The target was a universal stress protein from Pseudomonadota.

Target sequence: MYKHILVPVDGSDLSTKSFREGVELAKAIGARVTAVSVVIASHAPRGAGTAMLGKHVLEDAAEEYLKGVAAIAREAGVAVETFYVVGDSPHEEIIAAAKARGCDLICMGSHGRSLLAGLFLGNEAASVITGCRIPVLIIR

Starting nanobody, numbered sequentially along the chain: EVQLVESGGGLVQAGGSLRLSCVASGISLSPRPLAWYRQPPGNERDWVATISSKRTEYADSVKGRFTVSRDNAKNTLYLQMNSLEPEDTATYYCWDILNQIWGQGTLVTVSS

Folding the sequences together gives this model.
Amino acid sequence: MYKHILVPVDGSDLSTKSFREGVELAKAIGARVTAVSVVIASHAPRGAGTAMLGKHVLEDAAEEYLKGVAAIAREAGVAVETFYVVGDSPHEEIIAAAKARGCDLICMGSHGRSLLAGLFLGNEAASVITGCRIPVLIIR
Amino acid sequence: EVQLVESGGGLVQAGGSLRLSCVASGISLSPRPLAWYRQPPGNERDWVATISSKRTEYADSVKGRFTVSRDNAKNTLYLQMNSLEPEDTATYYCWDILNQIWGQGTLVTVSS
Repeated sequence: MYKHILVPVDGSDLSTKSFREGVELAKAIGARVTAVSVVIASHAPRGAGTAMLGKHVLEDAAEEYLKGVAAIAREAGVAVETFYVVGDSPHEEIIAAAKARGCDLICMGSHGRSLLAGLFLGNEAASVITGCRIPVLIIR
Repeated sequence: EVQLVESGGGLVQAGGSLRLSCVASGISLSPRPLAWYRQPPGNERDWVATISSKRTEYADSVKGRFTVSRDNAKNTLYLQMNSLEPEDTATYYCWDILNQIWGQGTLVTVSS
């Protein structure tokens, strides 16, 4: 069965729900979990040409919500690793992280922060599904 | 539903002060990263300041004059603007960085 589950997180309620579901599955089958957050530098606040300073704000946020999901896994008794990567393409970074870590399942929400729930599959989830052959569990 | 509502704008003489408020509903502001932006008439939105759990950062044009703070009990983000100049005239917006949600803005006019 699956041994190492990758869960992308972005601080949204749906991503936290997907992490809880991934942890519950991991607990049931004896797998470990890795949480990854993709920090998109181009999303940093703009103005005055301080993109590097704005990137630190996004990195600080990623560290905080990764810490929160790590606590969820530890409370459940599931082995957990967390990290963030800086990149402009979340689906590419998610796929790369899964491959680099030897993950055999990706567990992710159907959409990110702002997509209407239940109506559409978000661009990142669709791109992960079409961009690699690692099984994907979609949480709605 | 997440909403951000700015207030506190108005007309002020050069050299004066204003404090803007951004009240959030549907989310807790702490410890979320939040930003203030401004849009001068006929121009694009410019970054003003950012607050996160670890640090506060300011655009060079407002550094030393503007201060960002938050009041977790009131779920409110503040922008204290001192030593206002006519160039500070703009509609000011707060922005929830993680959810990519803007408020509707509050107009600040600084007269000479």

All structures and outcomes described here were computed, and none was measured.

The first design carried S53A in the binder's CDR2, where Ser53 had only grazed target Glu64. Relative to the starting nanobody, predicted binding was about unchanged. The variant could not be placed reliably on the target, but the tie suggested that the hydroxyl contributed little. The starting sequence remained the working design.

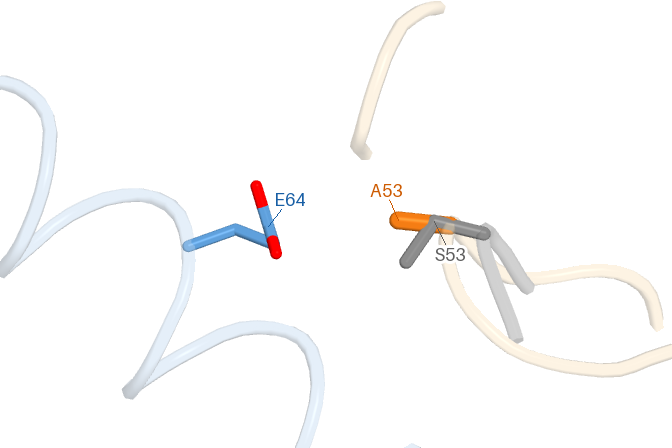
S53A beside target Glu64, with the old side chain gray, the new one orange and the target's residues blue. Here and below, any dashes link polar atoms that lie close in one sampled model; a bond that most other predictions lack is treated as absent in the text.

Next came S52D, at a CDR2 serine that hydrogen-bonded to target Asp60. This binder was predicted to bind more weakly than the working design and was dropped. No dependable pose emerged, though a carboxylate here would probably lose the hydrogen bond and repel Asp60.

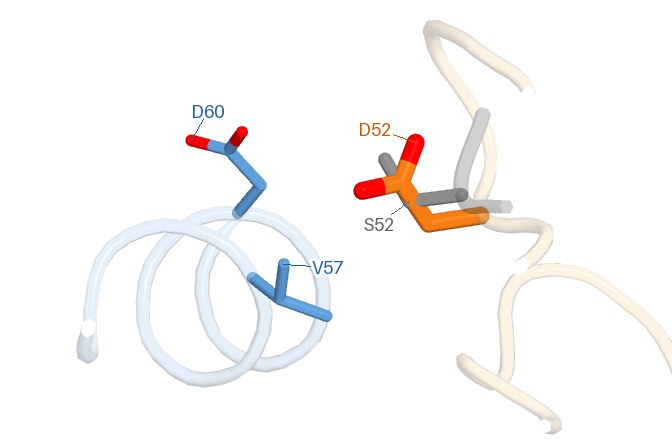
S52D with target Val57 and Asp60.

In CDR3, I97R replaced an isoleucine lying against target Pro45 and Leu58. Introducing it lowered the predicted affinity, so Ile97 stayed. The arginine's contacts were uncertain, but burying a charge in this nonpolar patch would likely be costly.

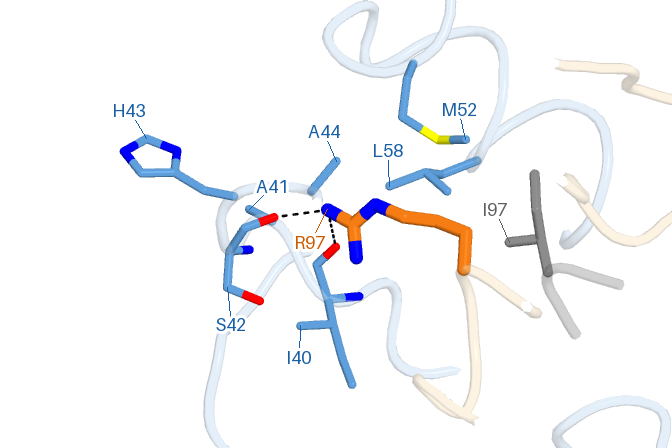
I97R with target residues including His43, Ala44, Met52 and Leu58.

The binder was then changed by R55S+Q100N. Arg55 had rested on target His56 and formed a salt bridge with Asp60, while Gln100 brushed target His43. Modelled binding suffered, and neither substitution was kept. Losing the salt bridge was a plausible cause, although the pose was unresolved and the substitutions were not tested apart.

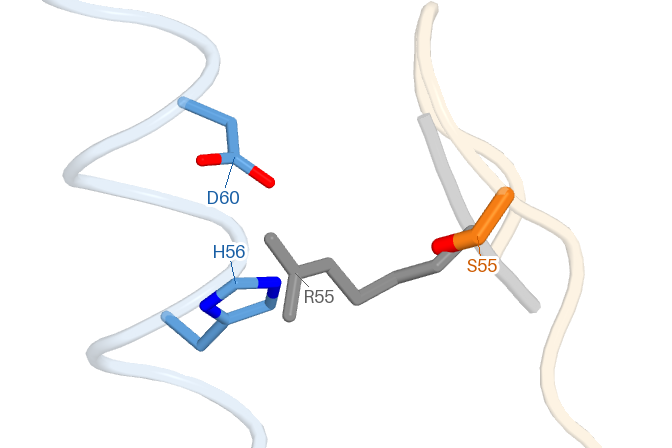
R55S with target His56 and Asp60.

T50Y+K54Q altered binder Thr50, which touched target Val57, and Lys54, which formed salt bridges with target Asp60 and Glu63. When the pair entered the working design, predicted binding declined, and it was discarded. Without a trustworthy pose, crowding by the tyrosine and loss of the lysine's charge both remained possible explanations.

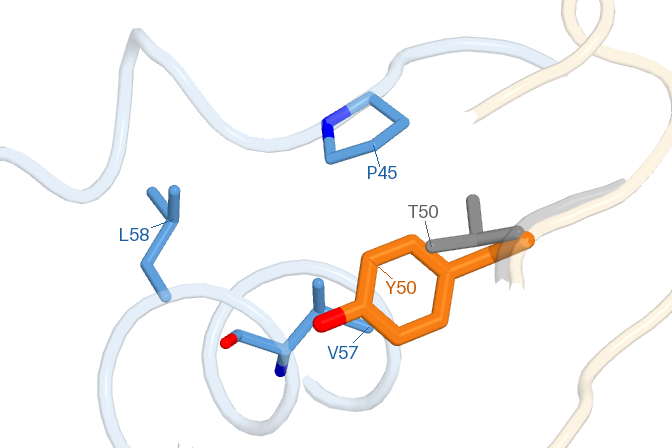
T50Y laid onto the earlier design's pose, with target Pro45, Val57 and Leu58.

T50R+R55G+E57D changed binder Thr50, next to target Val57; Arg55, on target His56 and Asp60; and Glu57, which skimmed target Leu53, Gly54 and Val57. Against the working design, computed binding deteriorated, and the set was dropped. The geometry was uncertain, but an arginine at binder position 50 apparently could not make up for removing the one at 55.

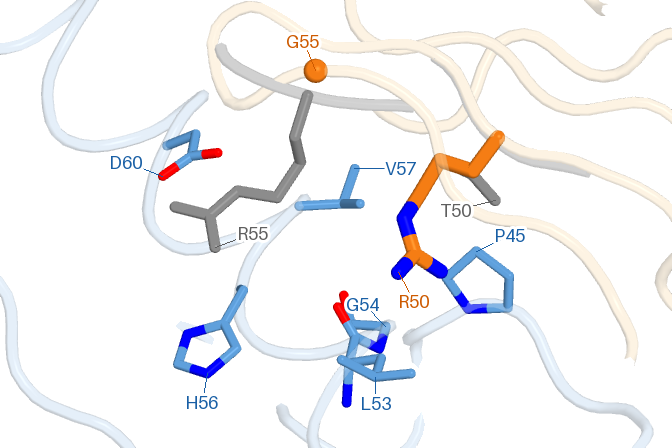
T50R and R55G laid onto the earlier design's pose, with target residues including His56, Val57 and Asp60.

P31G+P33A removed two CDR1 prolines. Pro31 had no persistent partner, whereas Pro33 sat against target Val57 and Ala61. This binder was expected to bind more weakly than the working design and was set aside. It gave no reliable pose, but the substitutions may have loosened the loop or reduced its nonpolar contact with the target helix.

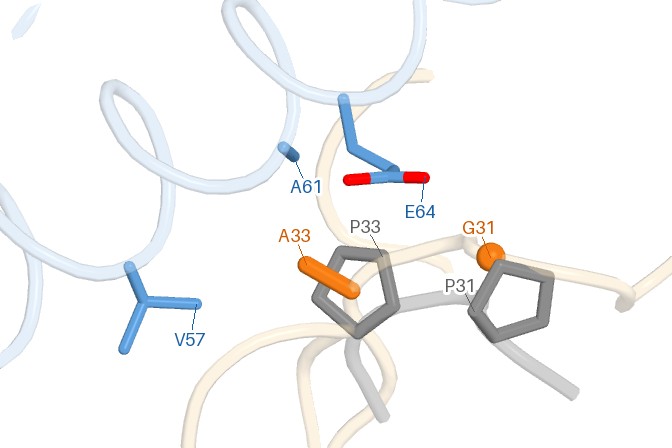
P31G and P33A with target Val57, Ala61 and Glu64.

E57G+L98I combined removal of binder Glu57, lightly touching target Leu53, Gly54 and Val57, with a change at Leu98, which contacted target Ala61 and Tyr65 and made a backbone hydrogen bond to Arg113. Introducing them left predicted affinity about the same. Gly57 just reached Leu53, Ile98 leaned on Arg113, and binder Trp47 picked up target Thr50. Gains and losses may have cancelled, and the starting sequence remained the working design.

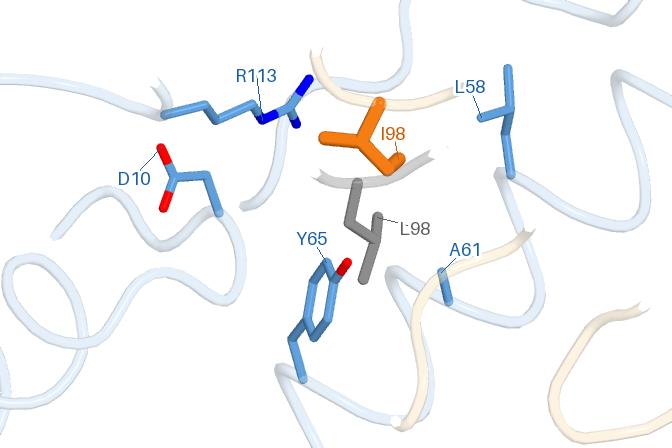
L98I with target residues including Ala61, Tyr65 and Arg113.

The binder was next changed by P31N+I97Y, replacing the unengaged Pro31 and the Ile97 that met target Pro45 and Leu58. A large predicted enhancement followed, and this became the working design. The pose shifted, with Tyr97 against target Ala44 and Val57 and Asn31 still without a steady partner. Binder Trp47 gained target Thr50, while Arg55 left target His56 and Leu98 left target Tyr65. The aromatic ring plausibly bridged the target's loop and helix better, although an effect of Asn31 on CDR1 shape could not be excluded.

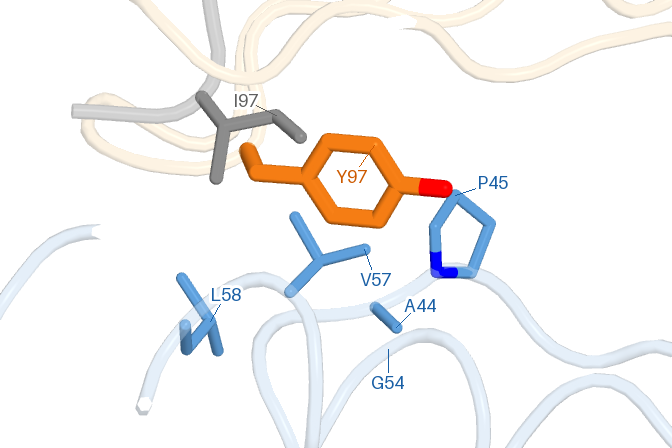
I97Y with target Ala44, Pro45, Gly54, Val57 and Leu58.

R32Y replaced a CDR1 arginine that had no lasting contact with the target. When it was introduced, predicted binding improved, and it was carried forward. Tyr32 only grazed target Arg113, and binder Pro33 lost target Ala61, so the contacts hardly explained the gain. Removing a positive charge near Arg113 may have relieved repulsion.

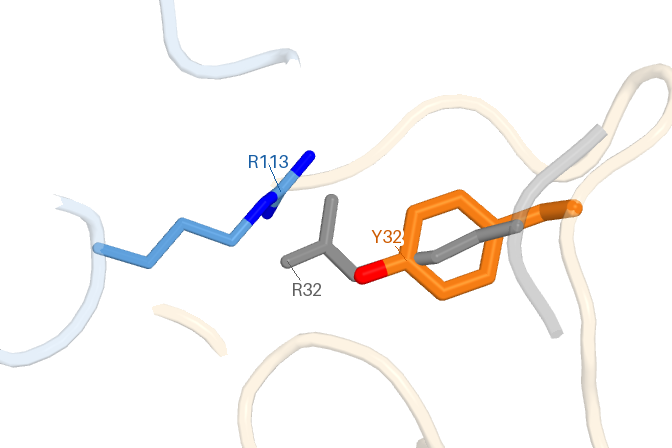
R32Y with target Arg113.

T50W+W95Y+N99W changed binder Thr50, now in slight contact with target Leu53 and Val57; Trp95, on target Pro45; and Asn99, hydrogen-bonded to target Arg113. Relative to the working design, modelled binding deteriorated sharply, and the set was rejected. Trp50 spread over target Leu53, His56, Val57 and Asp60, Tyr95 retained Pro45, and Trp99 found no stable partner. The pose shifted, bringing CDR1 onto target Glu64 and Tyr65, while binder Ser53, Lys54 and Gln100 lost their packing with target Glu64, Asp60 and His43, respectively. Bulk at position 50 may have displaced the binder, but the lost bond to Arg113 could also have mattered.

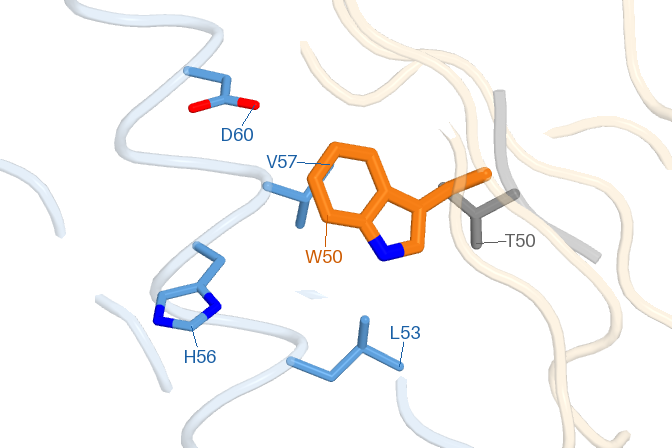
T50W with target Leu53, His56, Val57 and Asp60.

In N31F+T56I+N99D, the only replaced residue with a steady partner was Asn99, bonded to target Arg113. This binder was predicted to bind more strongly than the working design and took its place. Phe31 settled against target Ala61, Glu64 and Tyr65, Asp99 formed a salt bridge with Arg113, and Ile56 stayed unengaged. Binder Tyr32 also gained a hydrogen bond to Arg113, Pro33 regained Ala61, and binder Thr50 closed onto target Leu53. Covering more of the helix and pairing charges were both plausible sources of the gain.

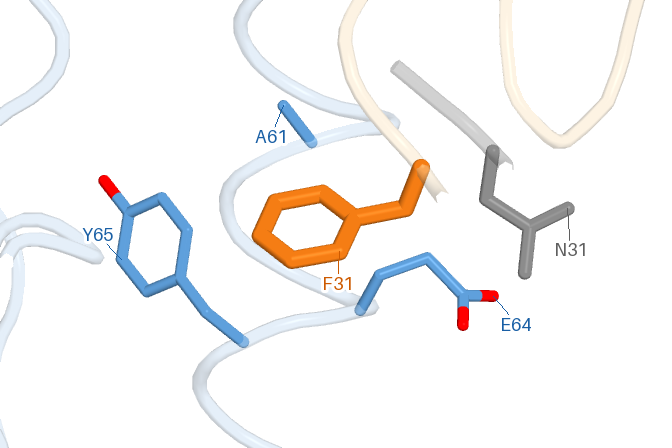
N31F with target Ala61, Glu64 and Tyr65.

F31N+D99N restored two asparagines, replacing the ring on target Ala61, Glu64 and Tyr65 and the carboxylate paired with target Arg113. Introducing them lowered the predicted affinity, so Phe31 and Asp99 stayed. Asn31 held no steady contact, Asn99 scarcely reached Arg113, and binder Thr50 and Ser52 lost packing against the helix. Since Ile56 was still present, the result pointed to Phe31, Asp99 or both as the useful substitutions.

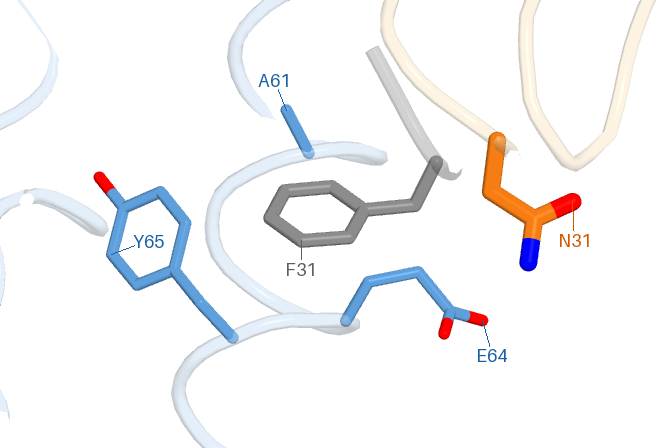
F31N with target Ala61, Glu64 and Tyr65.

The binder was then changed by S53Y+E57M, where Ser53 contacted target Glu64 and Glu57 lay against target Leu53. Computed binding was severely impaired, and the pair was dropped. Tyr53 hydrogen-bonded to Glu64, Met57 kept Leu53, and binder Lys54 gained a salt bridge to target Asp60. However, binder Ser52 lost both its bond to Asp60 and its contact with target Val57, and binder Thr50 left Leu53. The substitutions may have disturbed a close CDR2 fit worth more than the new bonds.

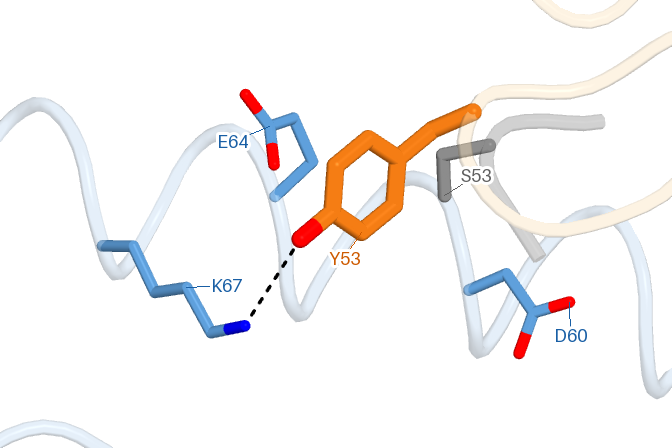
S53Y with target Asp60, Glu64 and Lys67.

S52G+Y97L removed the serine that touched target Val57 and bonded to Asp60, along with the tyrosine spanning target Ala44, Pro45, Gly54 and Val57. When these entered the working design, predicted binding fell steeply, and neither was kept. Gly52 merely brushed Val57, and Leu97 met Pro45 and Leu58, as isoleucine had. Binder Trp102 lost Pro45, although Tyr37 and Gln100 gained hydrogen bonds to the target backbone and Tyr32 pressed against target Arg113. Losing the hydroxyl at 52, the ring at 97 or both probably outweighed those gains.

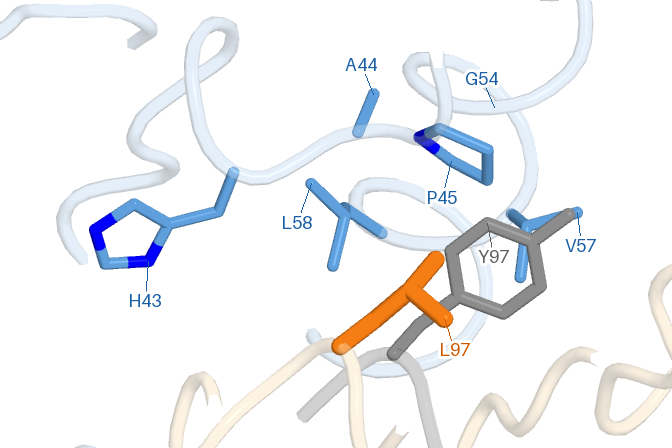
Y97L with target residues including Ala44, Pro45, Gly54, Val57 and Leu58.

The best design overall carried P31F+R32Y+T56I+I97Y+N99D. It was predicted to bind far better than the starting nanobody, through a confidently modelled interface.

Final sequence: EVQLVESGGGLVQAGGSLRLSCVASGISLSFYPLAWYRQPPGNERDWVATISSKRIEYADSVKGRFTVSRDNAKNTLYLQMNSLEPEDTATYYCWDYLDQIWGQGTLVTVSS

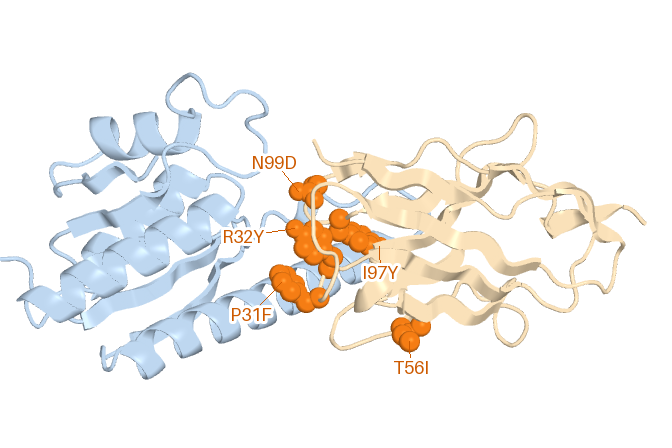
The whole final complex, with the target pale blue, the binder pale orange and the side chains that differ from the start as orange spheres.

Against this target, the predictions favored aromatic side chains at particular binder positions: Tyr97 between the target's Ala44 and Pro45 loop and its helix at Gly54 and Val57, and Phe31 over target Ala61, Glu64 and Tyr65. Near target Arg113 they favored a hydrogen-bonding tyrosine at 32 and an acid at 99, though only Tyr32 among these was tested alone. Binder Tyr37, Trp95 and Trp102 surrounded target Pro45, while Pro33, Trp47 and Leu98 supplied further nonpolar contact.

In CDR2, the predictions favored small residues at 50 and 53, a serine at 52 bonding to target Asp60, and positive charges at 54 and 55 facing target Glu63 and Asp60. Designs fared worse with an acid at 52, arginine at 97, or combinations that added bulk at 50 or 53 or removed Pro33, Ser52, Tyr97 or either CDR2 positive charge.